# Side-chain substitutions in a minibinder against a thioredoxin family protein

The target was a thioredoxin family protein from Pseudomonadota, or possibly one domain of that protein. Its binding site lay mostly on loops, around the tryptophan that precedes the family's characteristic pair of cysteines.

Target sequence: MSKIRTITGENFPKAVTERDGVTVVRFWAEWCAPCRRLEPLYKEIAGELGDRVAFGDVNIDAAPDVAGSLGVRSIPTIIIFKDGKPVDGLVGLAAKSQYTAKIESFL

Starting minibinder, 77 residues: SEEKWEKLFKEAIEKGESAEEFFVKFKENGGSLEEFYKFLVKAYREYKGKDDELIEKIHEYISKAFKLRAEEKEALQ

This is the structural model for those sequences.
């Protein structure tokens, strides 16, 4: 299973904006019940696509500047980056196939 | 200050106030949006596992506060 990287303001450039290819970042918080429901789906997707896609997590309470700078207004949210630039995303909890289809469209 | 926030919070819960109504009162009593968010997260942690109905209301308040905080940061950029 591919490792999901913990992303903060400190490592965000290296983990996301300076990285070529497709990177997916999930935004979550402890108080967010739908975020906890997304977590096992996210882990499955990361395991299935991890050889082709980098995956990360941002805890919005531990790294509040990251979420703010990306305009994240609700959680859970994923943002898909291509070559360090945001190209798409998905707000709210959705079916696993919706995440996978959206991510694969950028490979 | 914490005692004042707790009183306003209990009144908001008792009256069934919306997150916006409660935030207006919080501001009128000298609270900032950042203080509002942090207070609510602390309340979530205090009551998690103890009162499911209250936790649902706290989650509604936190979600609105988070959105407002994100909008404020966008406006400053």
């Amino acid at each position: 299973m591919s490792k999901i990287r913990t992303i903060t303001g400190e490592n965000f450039p290296k983990a996301v904006t300076e990285r070529d290819g497709v990177t997916v970042v999930r935004f979550w918080a402890e108080w967010c019940a739908p975020c906890r429901r997304l977590e096992p789906l996210y882990k499955e997707i990361a395991g299935e696509l991890g050889d082709r896609v980098a995956f990360g997590d941002v805890n919005i309470d531990a790294a509040p500047d990251v979420a703010g700078s990306l305009g994240v207004r609700s959680i859970p949210t994923i943002i898909i980056f291509k070559d360090g630039k945001p190209v798409d995303g998905l707000v709210g909890l959705a079916a696993k196939s919706q995440y996978t289809a959206k991510i694969e469209s950028f490979l | 200050s914490e005692e004042k926030w707790e009183k306003l919070f209990k009144e908001a819960i008792e009256k069934g106030e919306s997150a916006e109504e409660f935030f207006v009162k919080f501001k009128e009593n000298g609270g900032s949006l950042e203080e509002f968010y942090k207070f609510l997260v602390k309340a979530y942690r205090e009551y998690k596992g103890k009162d499911d109905e209250l936790i649902e209301k706290i989650h509604e308040y936190i979600s609105k506060a988070f959105k407002l905080r994100a909008e404020e940061k966008e406006a400053l950029q």

The binder met this site with its third and fourth helices. Several of its side chains surrounded target Trp31, while others reached target Glu30 and Asp61 and the target loop running from Val72 to Ile75.

All structures and outcomes came from computational prediction, with nothing measured in an assay. Each mutant of the binder was made from the running best, initially the starting design, and compared with it.

## Helix 4 and the loop before it

Lys73 to Arg probably left the binder holding the target about as tightly as before. The lysine, near the end of helix 4, had only grazed target Pro64, Asp65 and Gly68. Arginine kept the positive charge and settled against target Gly68, which apparently added little, and the substitution was not kept.

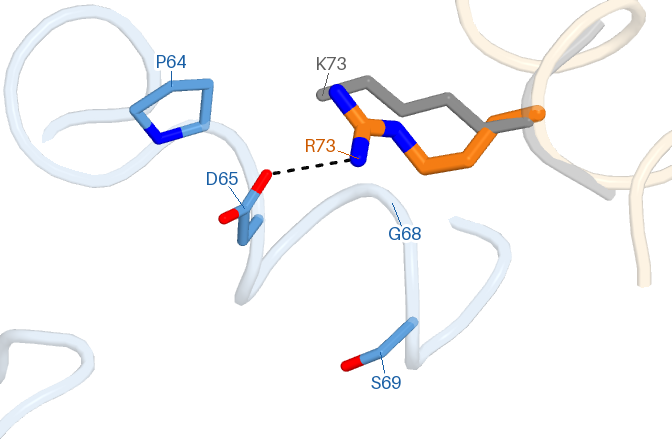
Lys73 to Arg beside target Pro64, Asp65, Gly68 and Ser69, with the old side chain in gray, the new one in orange and target residues in blue. Only one of the repeated predictions is pictured each time, with dashes for its possible hydrogen bonds; a bond that most other predictions lack is treated as absent in the text.

The mutant combining Ile62 to Met with Lys67 to Trp was compared with the running best, and its predicted binding was far worse. On helix 4, Ile62 had rested on target Trp31 and Lys67 had just reached target Arg73. The mutant could not be placed reliably on the target. Either the longer methionine or the bulky indole may have crowded the interface, but their effects were not separated.

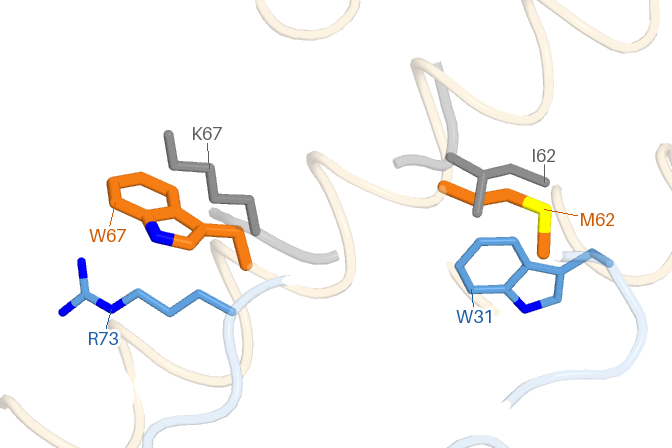
Ile62 to Met and Lys67 to Trp, with target Trp31 and Arg73.

The Lys48 to Trp form was predicted to grip the target less tightly. From the loop after helix 3, the lysine had formed a salt bridge with target Glu30. No dependable arrangement emerged for the mutant, but a neutral tryptophan cannot supply that charge pairing, which plausibly explains the loss.

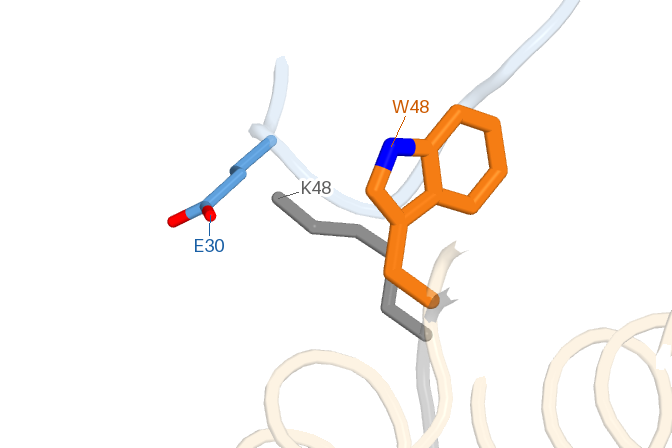
Lys48 to Trp, with target Glu30.

Ser63 to Asp together with Phe66 to Trp was flagged as probably far looser than the running best. Ser63 had only brushed target Trp31, whereas Phe66, further along helix 4, had nestled among target Trp31, Ile60 and Val72 through Ile75. The mutant's binding geometry was uncertain. The larger ring may not have fitted this hollow, or the aspartate's charge may have been costly to bury.

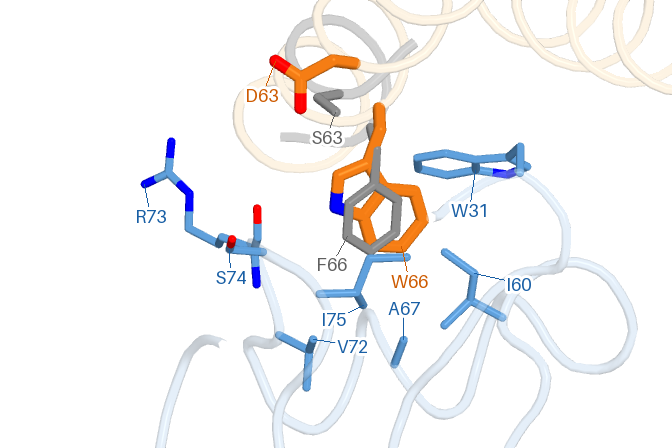
Ser63 to Asp and Phe66 to Trp, with target Trp31, Ile60, Ala67 and Val72 through Ile75.

The computed effect of Lys73 to Phe on binding was neutral. The ring lay against target Gly68 and Ser69, replacing the lysine's glancing contacts. With charged and aromatic residues faring alike, binder position 73 appeared peripheral, and lysine was retained.

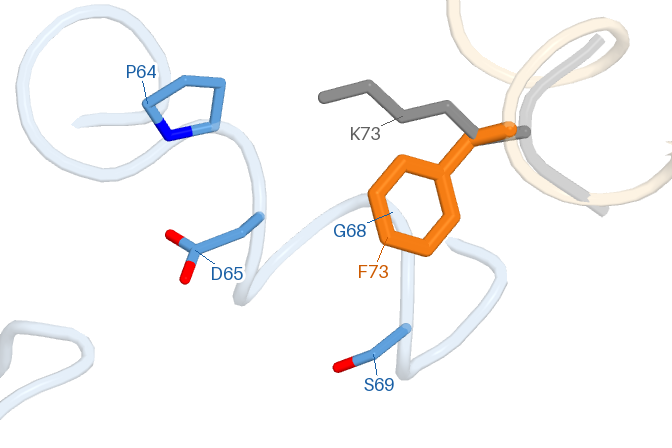
Lys73 to Phe, with target Pro64, Asp65, Gly68 and Ser69.

Phe66 to Met with Ala70 to Met probably left binding about as tight as before. Met66 preserved the ring's contacts except that with target Val72. A helical turn away, Met70 exchanged the alanine's contact with target Arg73 for target Pro64, Ala67 and Val72, and binder Lys73 came to rest on target Pro64. The flexible, nonpolar methionines seem to have redistributed the packing without improving it, and neither was carried forward.

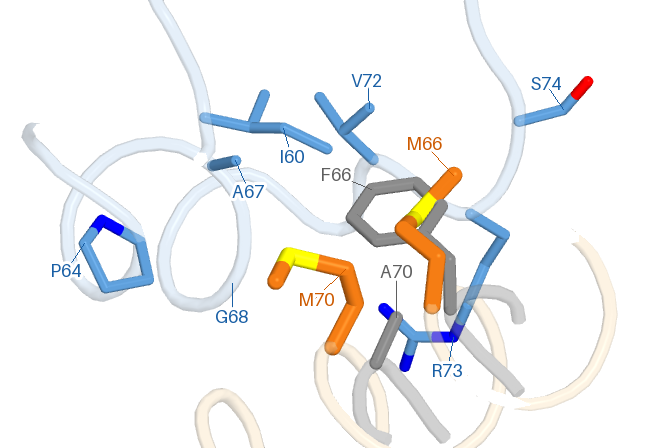
Phe66 to Met and Ala70 to Met, with target Ile60, Pro64, Ala67, Gly68 and Val72 through Ser74.

## The face of helix 3

When Tyr37 to Phe with Arg45 to Pro was assessed against the running best, its modelled binding was far worse. Tyr37 had leaned on target Trp31 and Asp61 and hydrogen bonded to both, while Arg45 had paired with target Glu30. The mutant had no trustworthy placement. Phenylalanine lacks the hydroxyl, and proline removes the charge and tends to disrupt helices, so either could have been responsible.

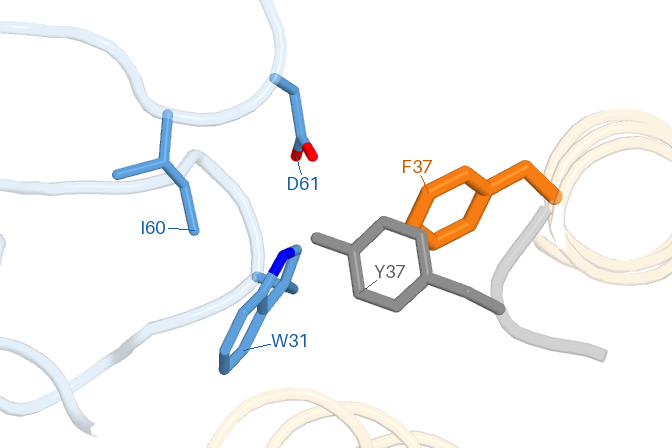
Tyr37 to Phe, laid onto the earlier design's pose, with target Trp31, Ile60 and Asp61.

The form carrying Tyr44 to Lys and Arg69 to Trp was expected to hold the target far less tightly. Tyr44 had lain against target Glu30 and Trp31, whereas Arg69, on helix 4, had no consistent partner on the target. Loss of the tyrosine ring is the readier explanation, although the mutant complex was poorly defined and the new tryptophan could also have contributed.

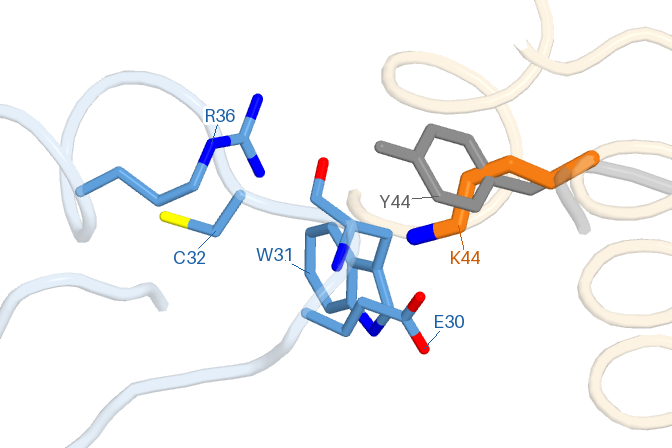
Tyr44 to Lys, laid onto the earlier design's pose, with target Glu30, Trp31, Cys32 and Arg36.

## Helix 4 opposite target Arg73 and Trp31

Ala70 to Arg was marked as probably looser than the running best, which was still the starting design. The alanine had sat against target Arg73. The new contacts could not be established, but since methionine had been tolerated here alongside Met66, repulsion between like charges seems a likelier cause than length alone.

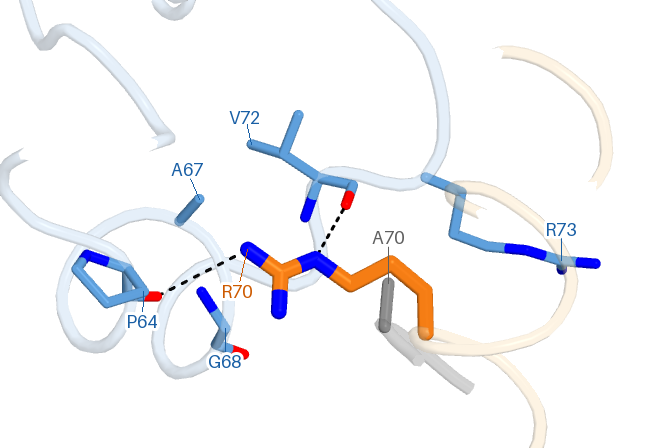
Ala70 to Arg, with target Pro64, Ala67, Gly68, Val72 and Arg73.

The predicted effect of Ile62 to Ala on binding was positive, and this mutant became the running best. Alanine still touched target Trp31, as isoleucine had, while binder Phe66 lost its contact with target Ile75. These changes do not themselves explain the gain. Possibly the small, helix-favoring residue let helix 4 sit more comfortably against the indole.

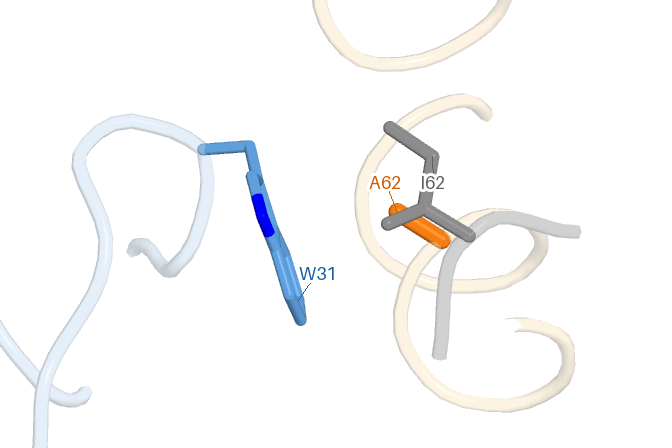
Ile62 to Ala, with target Trp31.

Ala62 to Gly with Glu74 to Arg probably left the binder attached less tightly than the new running best. Glycine scarcely reached target Trp31, and Arg74 replaced a salt bridge to target Arg73 with a like charge close by. Binder Tyr37 lost its hydrogen bonds to target Trp31 and Asp61, and binder Tyr44 lost one that it made in the running best to the backbone of target Glu30. New packing by binder Leu40, Arg45 and Phe66, on target Trp31, Glu30 and Ala67 respectively, evidently did not compensate. Neither substitution could be blamed individually.

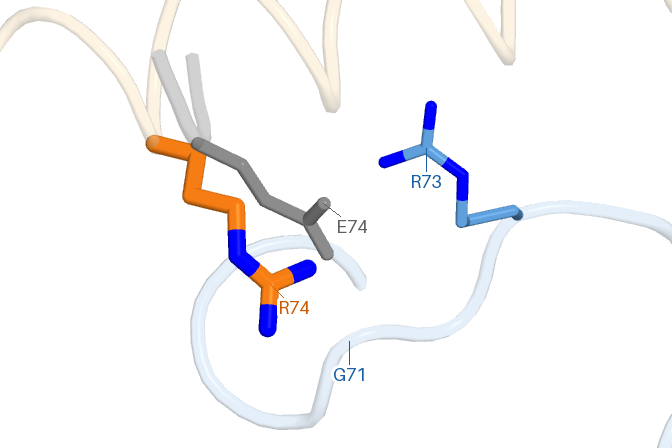
Glu74 to Arg, with target Gly71 and Arg73.

The Ala62 to Trp mutant was weighed against the running best, and its computed binding was far worse. Where a methyl group had met target Trp31 there was now a whole indole, and no convincing complex was found. This suggested that space at binder position 62 was tight, consistent with the advantage of alanine over isoleucine.

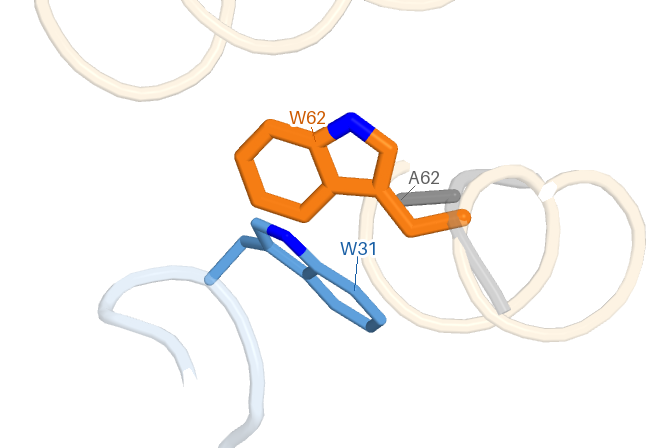
Ala62 to Trp, laid onto the earlier design's pose, with target Trp31.

## Helix 3 opposite target Glu30

The Tyr44 to Phe form was predicted to grip the target about as tightly as the running best. Phenylalanine stayed against target Glu30 and Trp31 but gave up the tyrosine's hydrogen bonds to target Arg36 and the backbone of target Glu30. The ring therefore seemed to matter more than the hydroxyl. Tyrosine remained in the design.

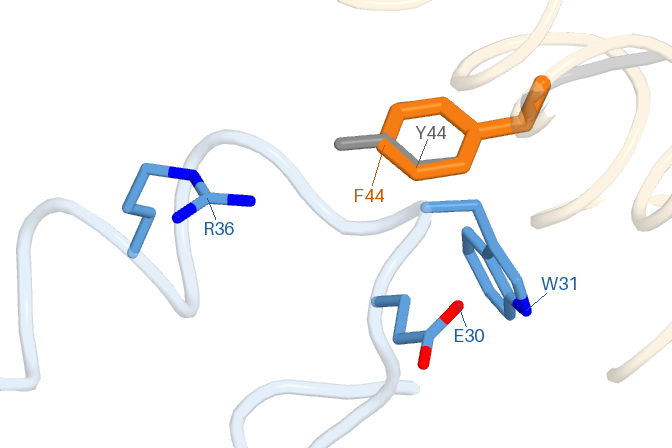
Tyr44 to Phe, with target Glu30, Trp31 and Arg36.

Arg45 to Trp registered as probably looser than the running best. Tryptophan lay against target Glu30, where arginine had formed a salt bridge. As with binder Lys48, the carboxylate appeared better served by an opposite charge than by an aromatic surface.

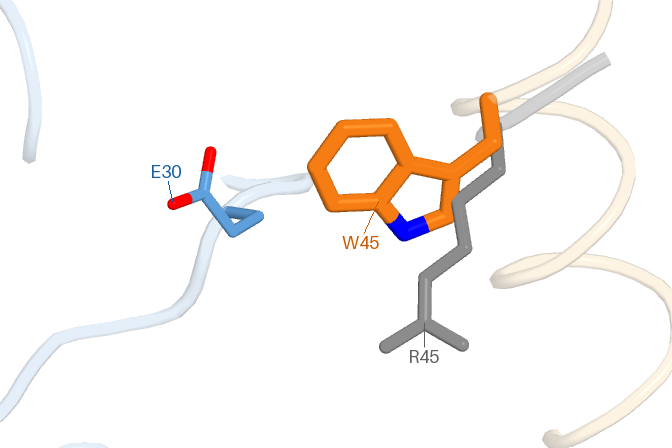
Arg45 to Trp, with target Glu30.

The modelled effect of Tyr44 to Ile with Lys73 to Arg on binding was strongly negative. Tyr44 had supplied packing and hydrogen bonds around target Glu30, Trp31 and Arg36, whereas Lys73 had merely skimmed target Pro64. The mutant's position on the target was unresolved. Because Lys73 to Arg alone had been neutral in the starting design, suspicion fell on isoleucine, whose short, branched chain is a poor substitute for a flat ring.

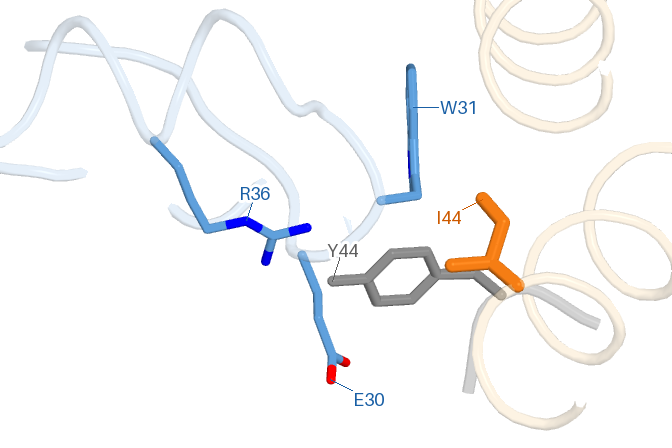
Tyr44 to Ile, with target Glu30, Trp31 and Arg36.

## Helix 4 between target Cys32 and Ile75

Ser63 to His probably weakened the binder's hold on the target. Serine had made only slight contact with target Trp31. Histidine pressed against target Trp31 and Ser74, and hydrogen bonded to that serine and to the backbone of target Ile75. These richer contacts do not account for the poorer outcome.

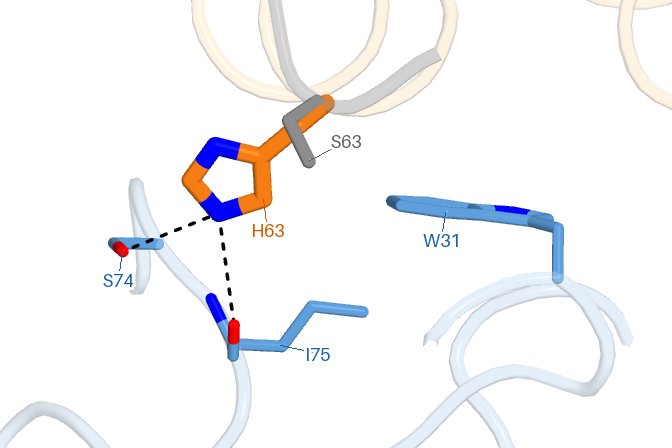
Ser63 to His, with target Trp31, Ser74 and Ile75.

His59 to Glu with Ser63 to Arg was set against the running best, and its predicted binding was far better, so both substitutions were kept. In the Ala62 design, His59 had rested on target Cys32 and Pro34. Glutamate instead lay along target Trp31, Cys32 and Ala33 and hydrogen bonded to the backbone of that alanine. Arg63 turned the serine's faint contact with target Trp31 into proper packing and hydrogen bonded to the backbone of target Ile75.

A carboxylate suits an exposed backbone amide, and arginine can reach a backbone carbonyl while lying against an indole. Neither substitution was tried alone, however, and His63 had also bonded to the backbone of target Ile75, so such a bond was evidently insufficient by itself.

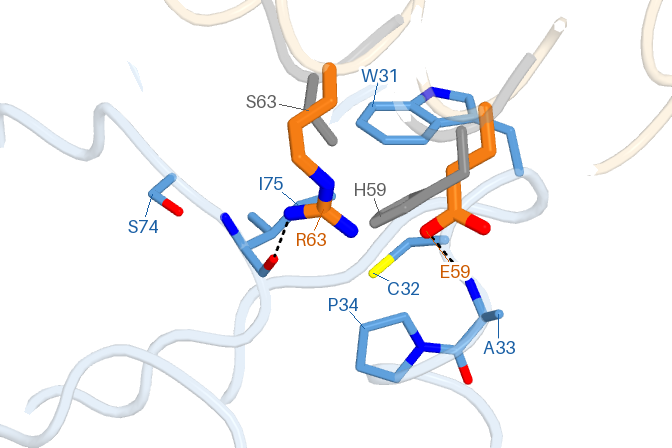
His59 to Glu and Ser63 to Arg, with target Trp31 through Pro34, Ser74 and Ile75.

## The interface as a whole

The best design overall carried His59 to Glu, Ile62 to Ala and Ser63 to Arg. It was predicted to bind far better than the starting design, and its interface was modelled with confidence.

Final sequence: SEEKWEKLFKEAIEKGESAEEFFVKFKENGGSLEEFYKFLVKAYREYKGKDDELIEKIEEYARKAFKLRAEEKEALQ

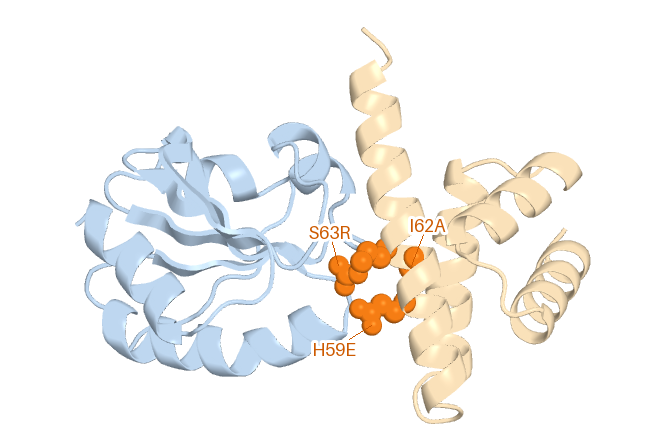
The whole final complex, with the target in pale blue, the binder in pale orange and side chains that differ from the start as orange spheres.

The predictions favored a binder that enclosed target Trp31 without crowding it: an aromatic ring at position 44, alanine at 62, and a nonpolar residue at 66, either phenylalanine or methionine accompanied by Met70. The largest gain came from binder Glu59 and Arg63 as a pair, both bonding to the target's backbone. Binder Tyr37 bridged target Trp31 and Asp61, though its contribution was never isolated.

Around this core, the predictions favored complementary charge, with binder Arg45 and Lys48 facing target Glu30, and binder Glu71 and Glu74 retained opposite target Arg73. Binder position 73 tolerated change. They disfavored tryptophan at binder positions 45, 48 and 62, histidine at 63 and arginine near target Arg73, and, on the evidence of paired substitutions only, loss of the ring at binder position 44.